The target is a response regulatory domain-containing protein from Thalassobaculum, and the sequence used may be a single domain of it. The binding site is formed mainly by helices and loops and mixes aromatic, small and charged side chains.

Target sequence: MGPRTALVADDCALTREVHADLLRSIGLAVTAVGSGNAAAEAVRRAIAAHRRVYDLTLLDFDMADGDGLSSARQIRSAQAGLWAAPLLCVTGHRLDRVEPACFAAGFDAVLSKPFRLETVARWLRNPAVG

The binder is a nanobody, numbered sequentially along its chain rather than by an antibody scheme.

Starting sequence: QVQLVESGGGLVQPGGSLRLSCVDSRSISNILITNWYRQAPGKERELVAALNRGGFPSYADSVKGRFTISRDNAKNTVYLQMRDLKPEDTAVYYCNLFLRSDDDDDPWGQGTQVTVSS

Modelled complex:
């Protein structure tokens, strides 16, 4: 059993590394990218190489070169027919303002920045689907 | 006091179909994921199907192509349509809600028995 994997996308380099380091602190192997389009490409590459998805994907809402909504739609399309692991949006916007669009794009939840590591860890408990 | 009620189980021959229902009598509004789990005798409970708030489903490999999860918002009901049932699908099936808040217990139903036997 290899480590569980995560994909983090945020176009702010500092925020991206903080989020990646938080996820690494709970044992995840993290791929960190700077845009929504890069996130979607990382998912396609992982599927092509290993026929698997990341165990968790965390996307910023606002990003240049493919925002969070566009990225989520691409990721859900690429994952069609595979096990759909948690896809979470993180945002500095008011949650009630962005949640309807996020849910429609395929996000499982939207978290405020800064997010609590415990909240993300809750999503990783009980991944019994193979 | 949260009440989830599963129904639709029963005895069916291999190749048969059943439709399970899960009714949320309290109309919980903070649901992020609705799950169907099953537990066969002597085995651990396993996730069978899930439906997120946006209507995106996920399925265990063992049931893909045979089971379909869906939601009727007007009835606060989630369904698991099971087709081409096999003896290995025999289990108690439970619905479960994954709620937005960490502070609330995630509710479980009492379960409905599905038995697939020739």
């Amino acid at each position: 059993m290899g480590p569980r994997t995560a994909l983090v996308a945020d176009d702010c380099a500092l925020t991206r590394e903080v989020h990646a380091d938080l996820l690494r602190s709970i044992g995840l192997a993290v791929t960190a990218v700077g845009s929504g389009n890069a996130a979607a490409e990382a998912v396609r590459r992982a599927i092509a190489a290993h026929r698997r998805v990341y165990d968790l994907t965390l996307l910023d809402f606002d990003m240049a070169d493919g925002d969070g909504l566009s990225s989520a739609r691409q990721i859900r399309s690429a994952q069609a027919g595979l096990w759909a692991a948690p896809l979470l949006c993180v945002t500095g916007h008011r949650l009630d303002r962005v949640e309807p669009a996020c849910f429609a794009a395929g996000f499982d939840a939207v978290l405020s920045k800064p997010f609590r590591l415990e909240t993300v860890a809750r999503w990783l408990r009980n991944p019994a689907v193979g | 006091q949260v009440q989830l009620v599963e129904s639709g189980g029963g005895l069916v021959q291999p190749g048969g179909s059943l439709r399970l229902s899960c009714v949320d009598s309290r109309s919980i509004s903070n649901i992020l994921i609705t799950n169907w789990y099953r537990q066969a005798p002597g085995k651990e409970r396993e996730l069978v199907a899930a439906l997120n708030r946006g209507g995106f489903p996920s399925y265990a490999d063992s049931v893909k192509g045979r089971f379909t999860i869906s939601r009727d918002n007007a009835k606060n009901t989630v369904y698991l349509q099971m087709r081409d049932l096999k003896p290995e699908d025999t289990a108690v099936y439970y619905c479960n809600l994954f709620l937005r808040s960490d502070d609330d217990d995630d509710p479980w139903g009492q379960g409905t028995q599905v038995t697939v036997s020739s």

All structures and changes in binding described here come from computation, not experiment. Each round makes one substitution in the best binder so far, called the parent, and compares the variant with it.

Round 1 tests S101W in CDR3, where the serine only grazes the target's Arg122. The substitution is predicted to render the binder neither more nor less potent. Tryptophan makes the same marginal contact, so its large ring apparently finds no surface to cover. The parent is retained.

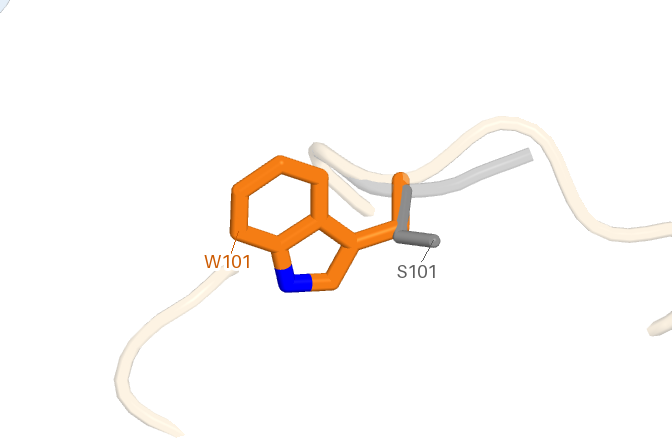
S101W, with no target residue near enough to draw; close-ups show the old side chain in gray, the new one in orange and target residues in blue. Each close-up shows one of several predicted models, with close polar atoms joined by dashes; the discussion ignores those that don't recur across predictions.

Round 2 tests Y59L in CDR2, replacing a tyrosine that has no steady contact with the target. When it is applied, binding is predicted to strengthen. Leucine brushes the target's Trp83, a suitable hydrophobic partner, although so light a touch hardly explains the gain. Y59L is carried forward.

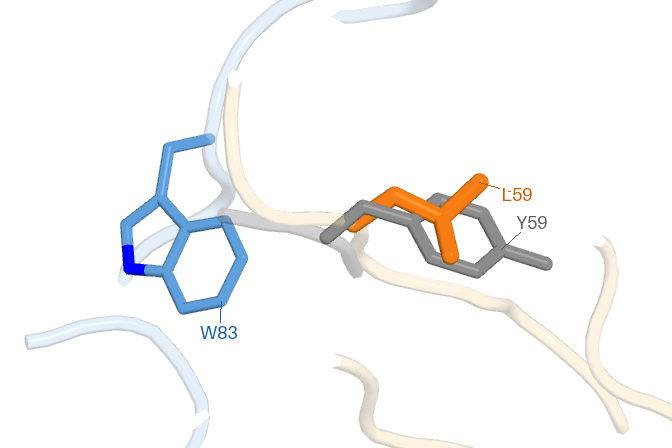
Y59L with the target's Trp83.

Round 3 tests F56T. This CDR2 phenylalanine lies against the target's Arg76, Ala104, Ala105 and Gly106. The substitution makes for a far worse binder in the prediction, and no reliable bound arrangement emerges. Small residues such as alanine and glycine let a flat ring approach the backbone closely, and threonine is probably too short and polar to cover that surface. Phe56 stays.

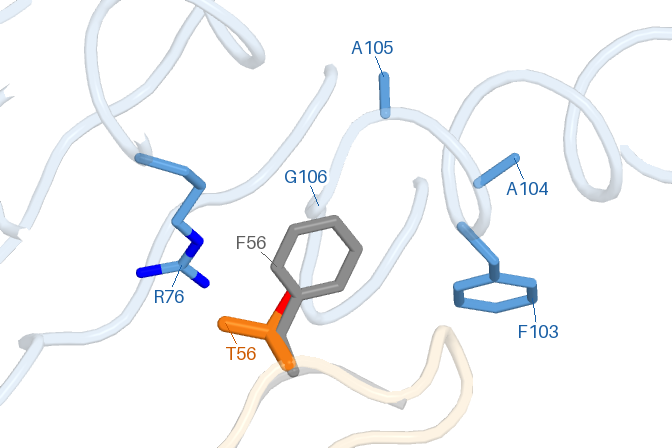
F56T with the target's Arg76 and Phe103 through Gly106.

Round 4 tests D102V in CDR3, where the aspartate makes only glancing contact with the target's Arg122. With valine in place, predicted binding stays level. Valine does rest against Arg122, but this packing may merely offset the loss of a negative charge near the arginine. The parent keeps Asp102.

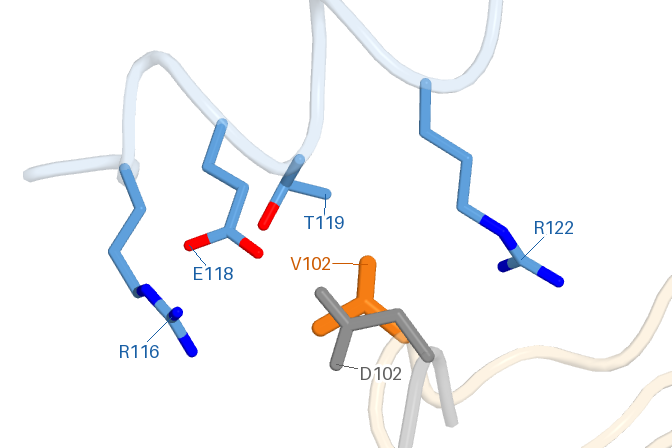
D102V with the target's Arg116, Glu118, Thr119 and Arg122.

Round 5 tests F56D, again replacing the ring that covers the target's Arg76 and Ala104 through Gly106. The change is predicted to render the binder far less potent, and the model cannot place it on the target with confidence. Aspartate could in principle pair with Arg76, but its result and threonine's both suggest that this patch needs broad nonpolar coverage. The parent is unchanged.

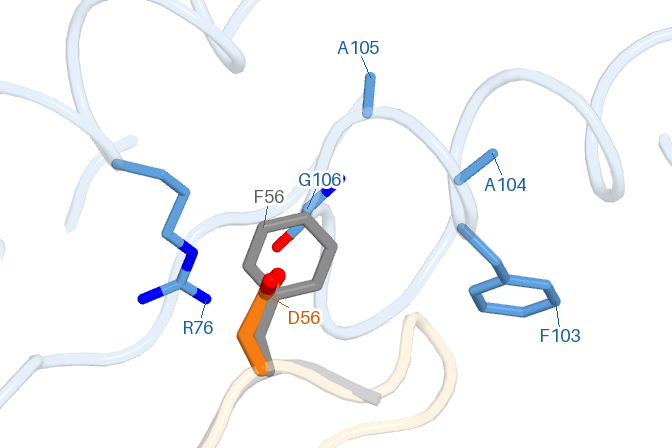
F56D laid onto the parent's pose, with the target's Arg76 and Phe103 through Gly106.

Round 6 tests L99I in CDR3, where the leucine's backbone forms a hydrogen bond to the target's Arg122. When this substitution is applied, modelled binding weakens. The hydrogen bond survives, so the contacts do not account for the loss. Leucine's particular shape may support the loop better than that of isoleucine, which branches closer to the backbone. Leu99 is kept.

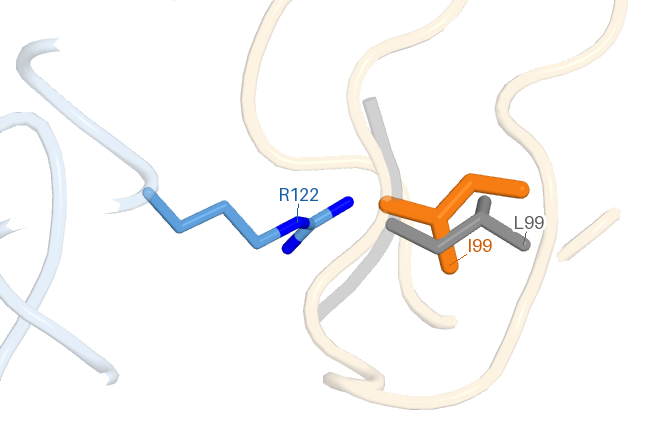
L99I with the target's Arg122.

Round 7 tests F98N, replacing a CDR3 ring that rests on the target's Arg122 and Trp123. It is expected to make for a worse binder. Asparagine only skims the target's Arg122 and Asn126, and the binder's Leu47 loses its packing on the target's Ala128. A new hydrogen bond from the binder's Asp102 to the target's Thr119 apparently cannot make up for the lost packing. Phe98 remains.

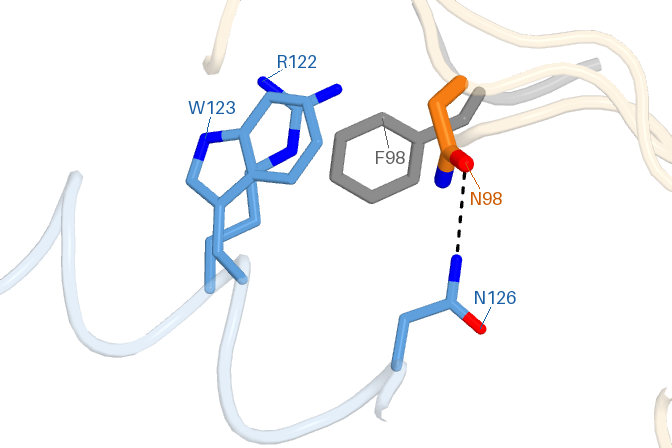
F98N with the target's Arg122, Trp123 and Asn126.

Round 8 tests S101D, returning to the serine at the fringe of the target's Arg122. With aspartate in place, computed binding holds steady. The contact remains faint and no salt bridge forms. Since neither bulk nor negative charge matters here, the side chain probably faces solvent. The parent keeps Ser101.

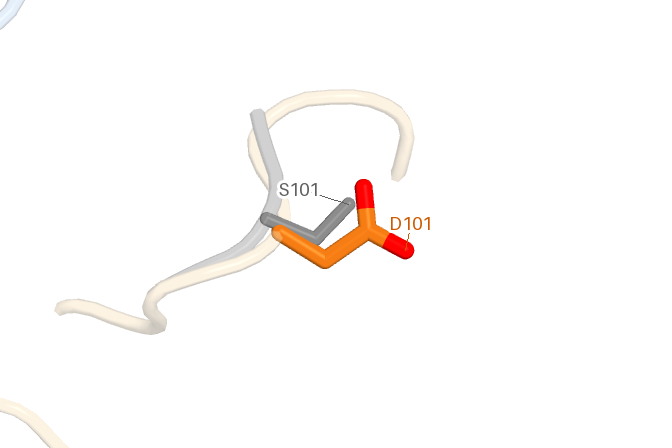
S101D, with no target residue near enough to draw.

Round 9 tests I33R in CDR1, where isoleucine packs against the target's Asp108 and Trp123. The substitution is predicted to render the binder more potent. Arginine itself only grazes Trp123 and forms no salt bridge with Asp108. Elsewhere, the binder's Ser58 gains a hydrogen bond to the backbone of the target's Ala84, and the backbone of the binder's Ser101 gains one to the target's Arg122, while the binder's Leu47 leaves the target's Ala128. The benefit may therefore come from a shift in how the whole binder sits. I33R joins Y59L in the parent.

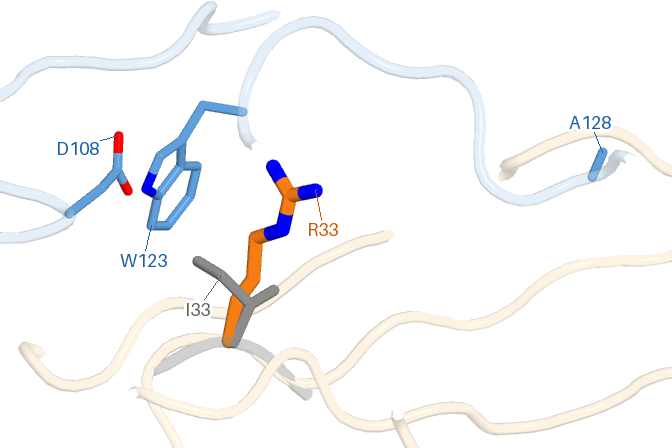
I33R with the target's Asp108, Trp123 and Ala128.

Round 10 tests L99D, at the leucine whose backbone bonds to the target's Arg122. When it is applied, binding is expected to weaken. Aspartate keeps that bond and adds a salt bridge to Arg122, but the binder's Ser58 loses its hydrogen bond to the target's Ala84. As with isoleucine, the loop may sit less well without leucine, a cost that the new charge pair does not repay. The parent stands.

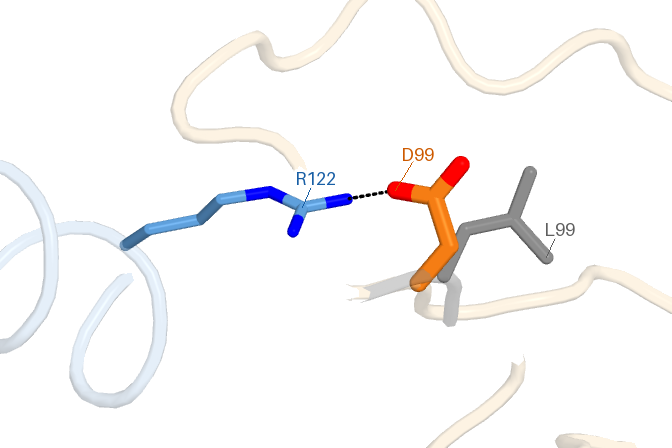
L99D with the target's Arg122.

Round 11 tests R53N in CDR2, where arginine lies against the target's Phe103. Against the target, it makes for a far worse predicted binder. Asparagine still packs on Phe103, while the binder's Tyr37 loses contact with the target's Pro127. These changes seem small for so large a drop, but a long, positively charged side chain may suit the aromatic ring much better than a short amide does. Arg53 stays.

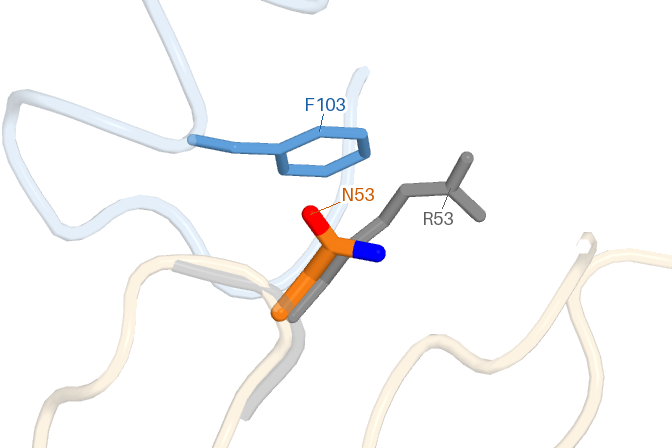
R53N with the target's Phe103.

Round 12 tests S58N. This CDR2 serine packs on the target's Trp83 and hydrogen-bonds to the backbone of its Ala84. With asparagine in place, predicted binding rises. Both contacts persist, and the larger side chain also packs on Ala84, probably fitting this loop more closely. In CDR3, Asp102 gains packing on the target's Thr119 and a salt bridge to its Arg122, while Ser101 gives up its backbone bond to that arginine, so part of the gain may be indirect. S58N is carried forward.

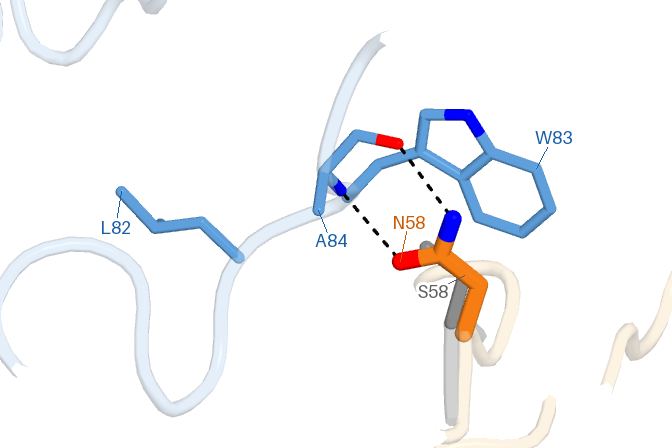
S58N with the target's Leu82, Trp83 and Ala84.

Round 13 tests R100L in CDR3, where arginine forms a salt bridge with the target's Glu99. The substitution is predicted to render the binder less potent. Leucine cannot pair with glutamate and merely brushes the target's Arg122. The backbone bond from the binder's Ser101 to Arg122 returns, but seems a poor exchange for the salt bridge. Arg100 is retained.

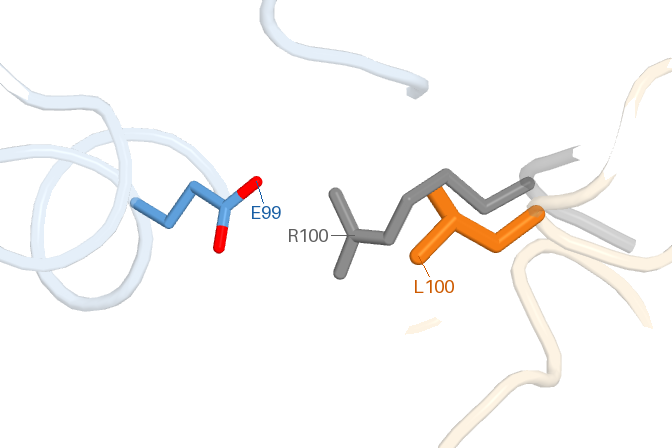
R100L with the target's Glu99.

Round 14 tests T34R, at a CDR1 threonine with no lasting target contact. When it is applied, modelled binding persists about unchanged. Arginine finds no partner on the target either, which probably explains the result, and the binder's Asp102 loses its packing on the target's Thr119 at no evident cost. The parent keeps Thr34.

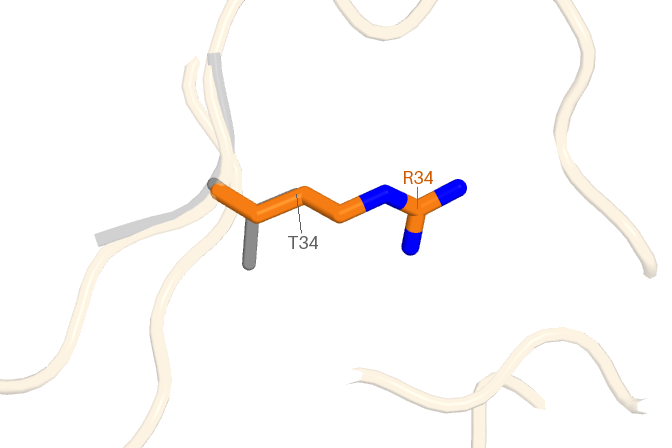
T34R, with no target residue near enough to draw.

Round 15 tests I28V, at another CDR1 residue without steady target contact. It makes for an essentially unchanged binder in the prediction. Valine also stays clear of the target, so trimming one methylene group presumably leaves the interface undisturbed. Ile28 remains.

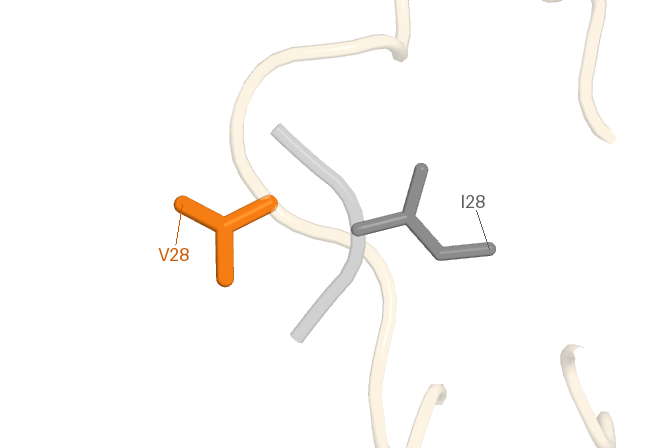
I28V, with no target residue near enough to draw.

The best design overall is the round 12 variant, I33R/S58N/Y59L. It is predicted to bind far better than the starting nanobody, and its interface is modelled with confidence.

Final sequence: QVQLVESGGGLVQPGGSLRLSCVDSRSISNILRTNWYRQAPGKERELVAALNRGGFPNLADSVKGRFTISRDNAKNTVYLQMRDLKPEDTAVYYCNLFLRSDDDDDPWGQGTQVTVSS

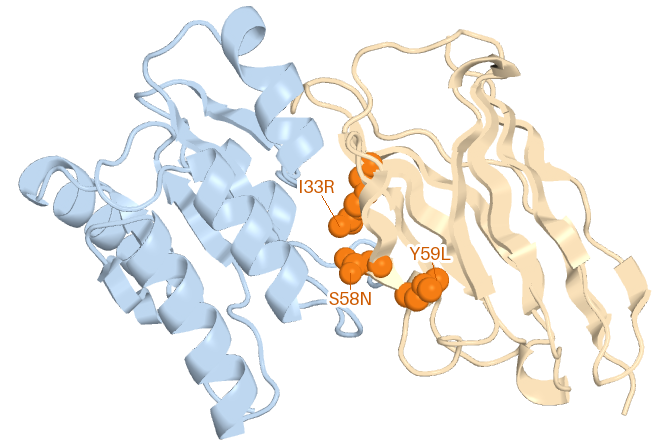
The final complex, with the target in pale blue, the binder in pale orange and the side chains that differ from the start as orange spheres.

The predictions favor a binder that covers this target's nonpolar patches with large side chains. Binder position 56 does best with a ring over the target's Arg76 and Ala104 through Gly106, and position 53 with arginine against its Phe103. Binder position 98 likewise favors phenylalanine on the target's Arg122 and Trp123. Short polar replacements are to be avoided at all three, especially 53 and 56.

Around these anchors, the predictions favor the binder's Arg100 paired with the target's Glu99, and leucine at binder position 99 over isoleucine or aspartate. Asn58 and Leu59 are preferred beside the target's Trp83 loop, and Arg33 seems to help indirectly. The final model also has the binder's Asn52 hydrogen-bonded to the target's Gly106 and Asp108, and the binder's Asp102 and Asp106 paired with the target's Arg122, although these contacts are not tested in that design. Binder positions 28, 34 and 101 are indifferent to the substitutions tried. An added salt bridge or hydrogen bond does not by itself raise predicted binding, particularly when it replaces a hydrophobic side chain that already fits.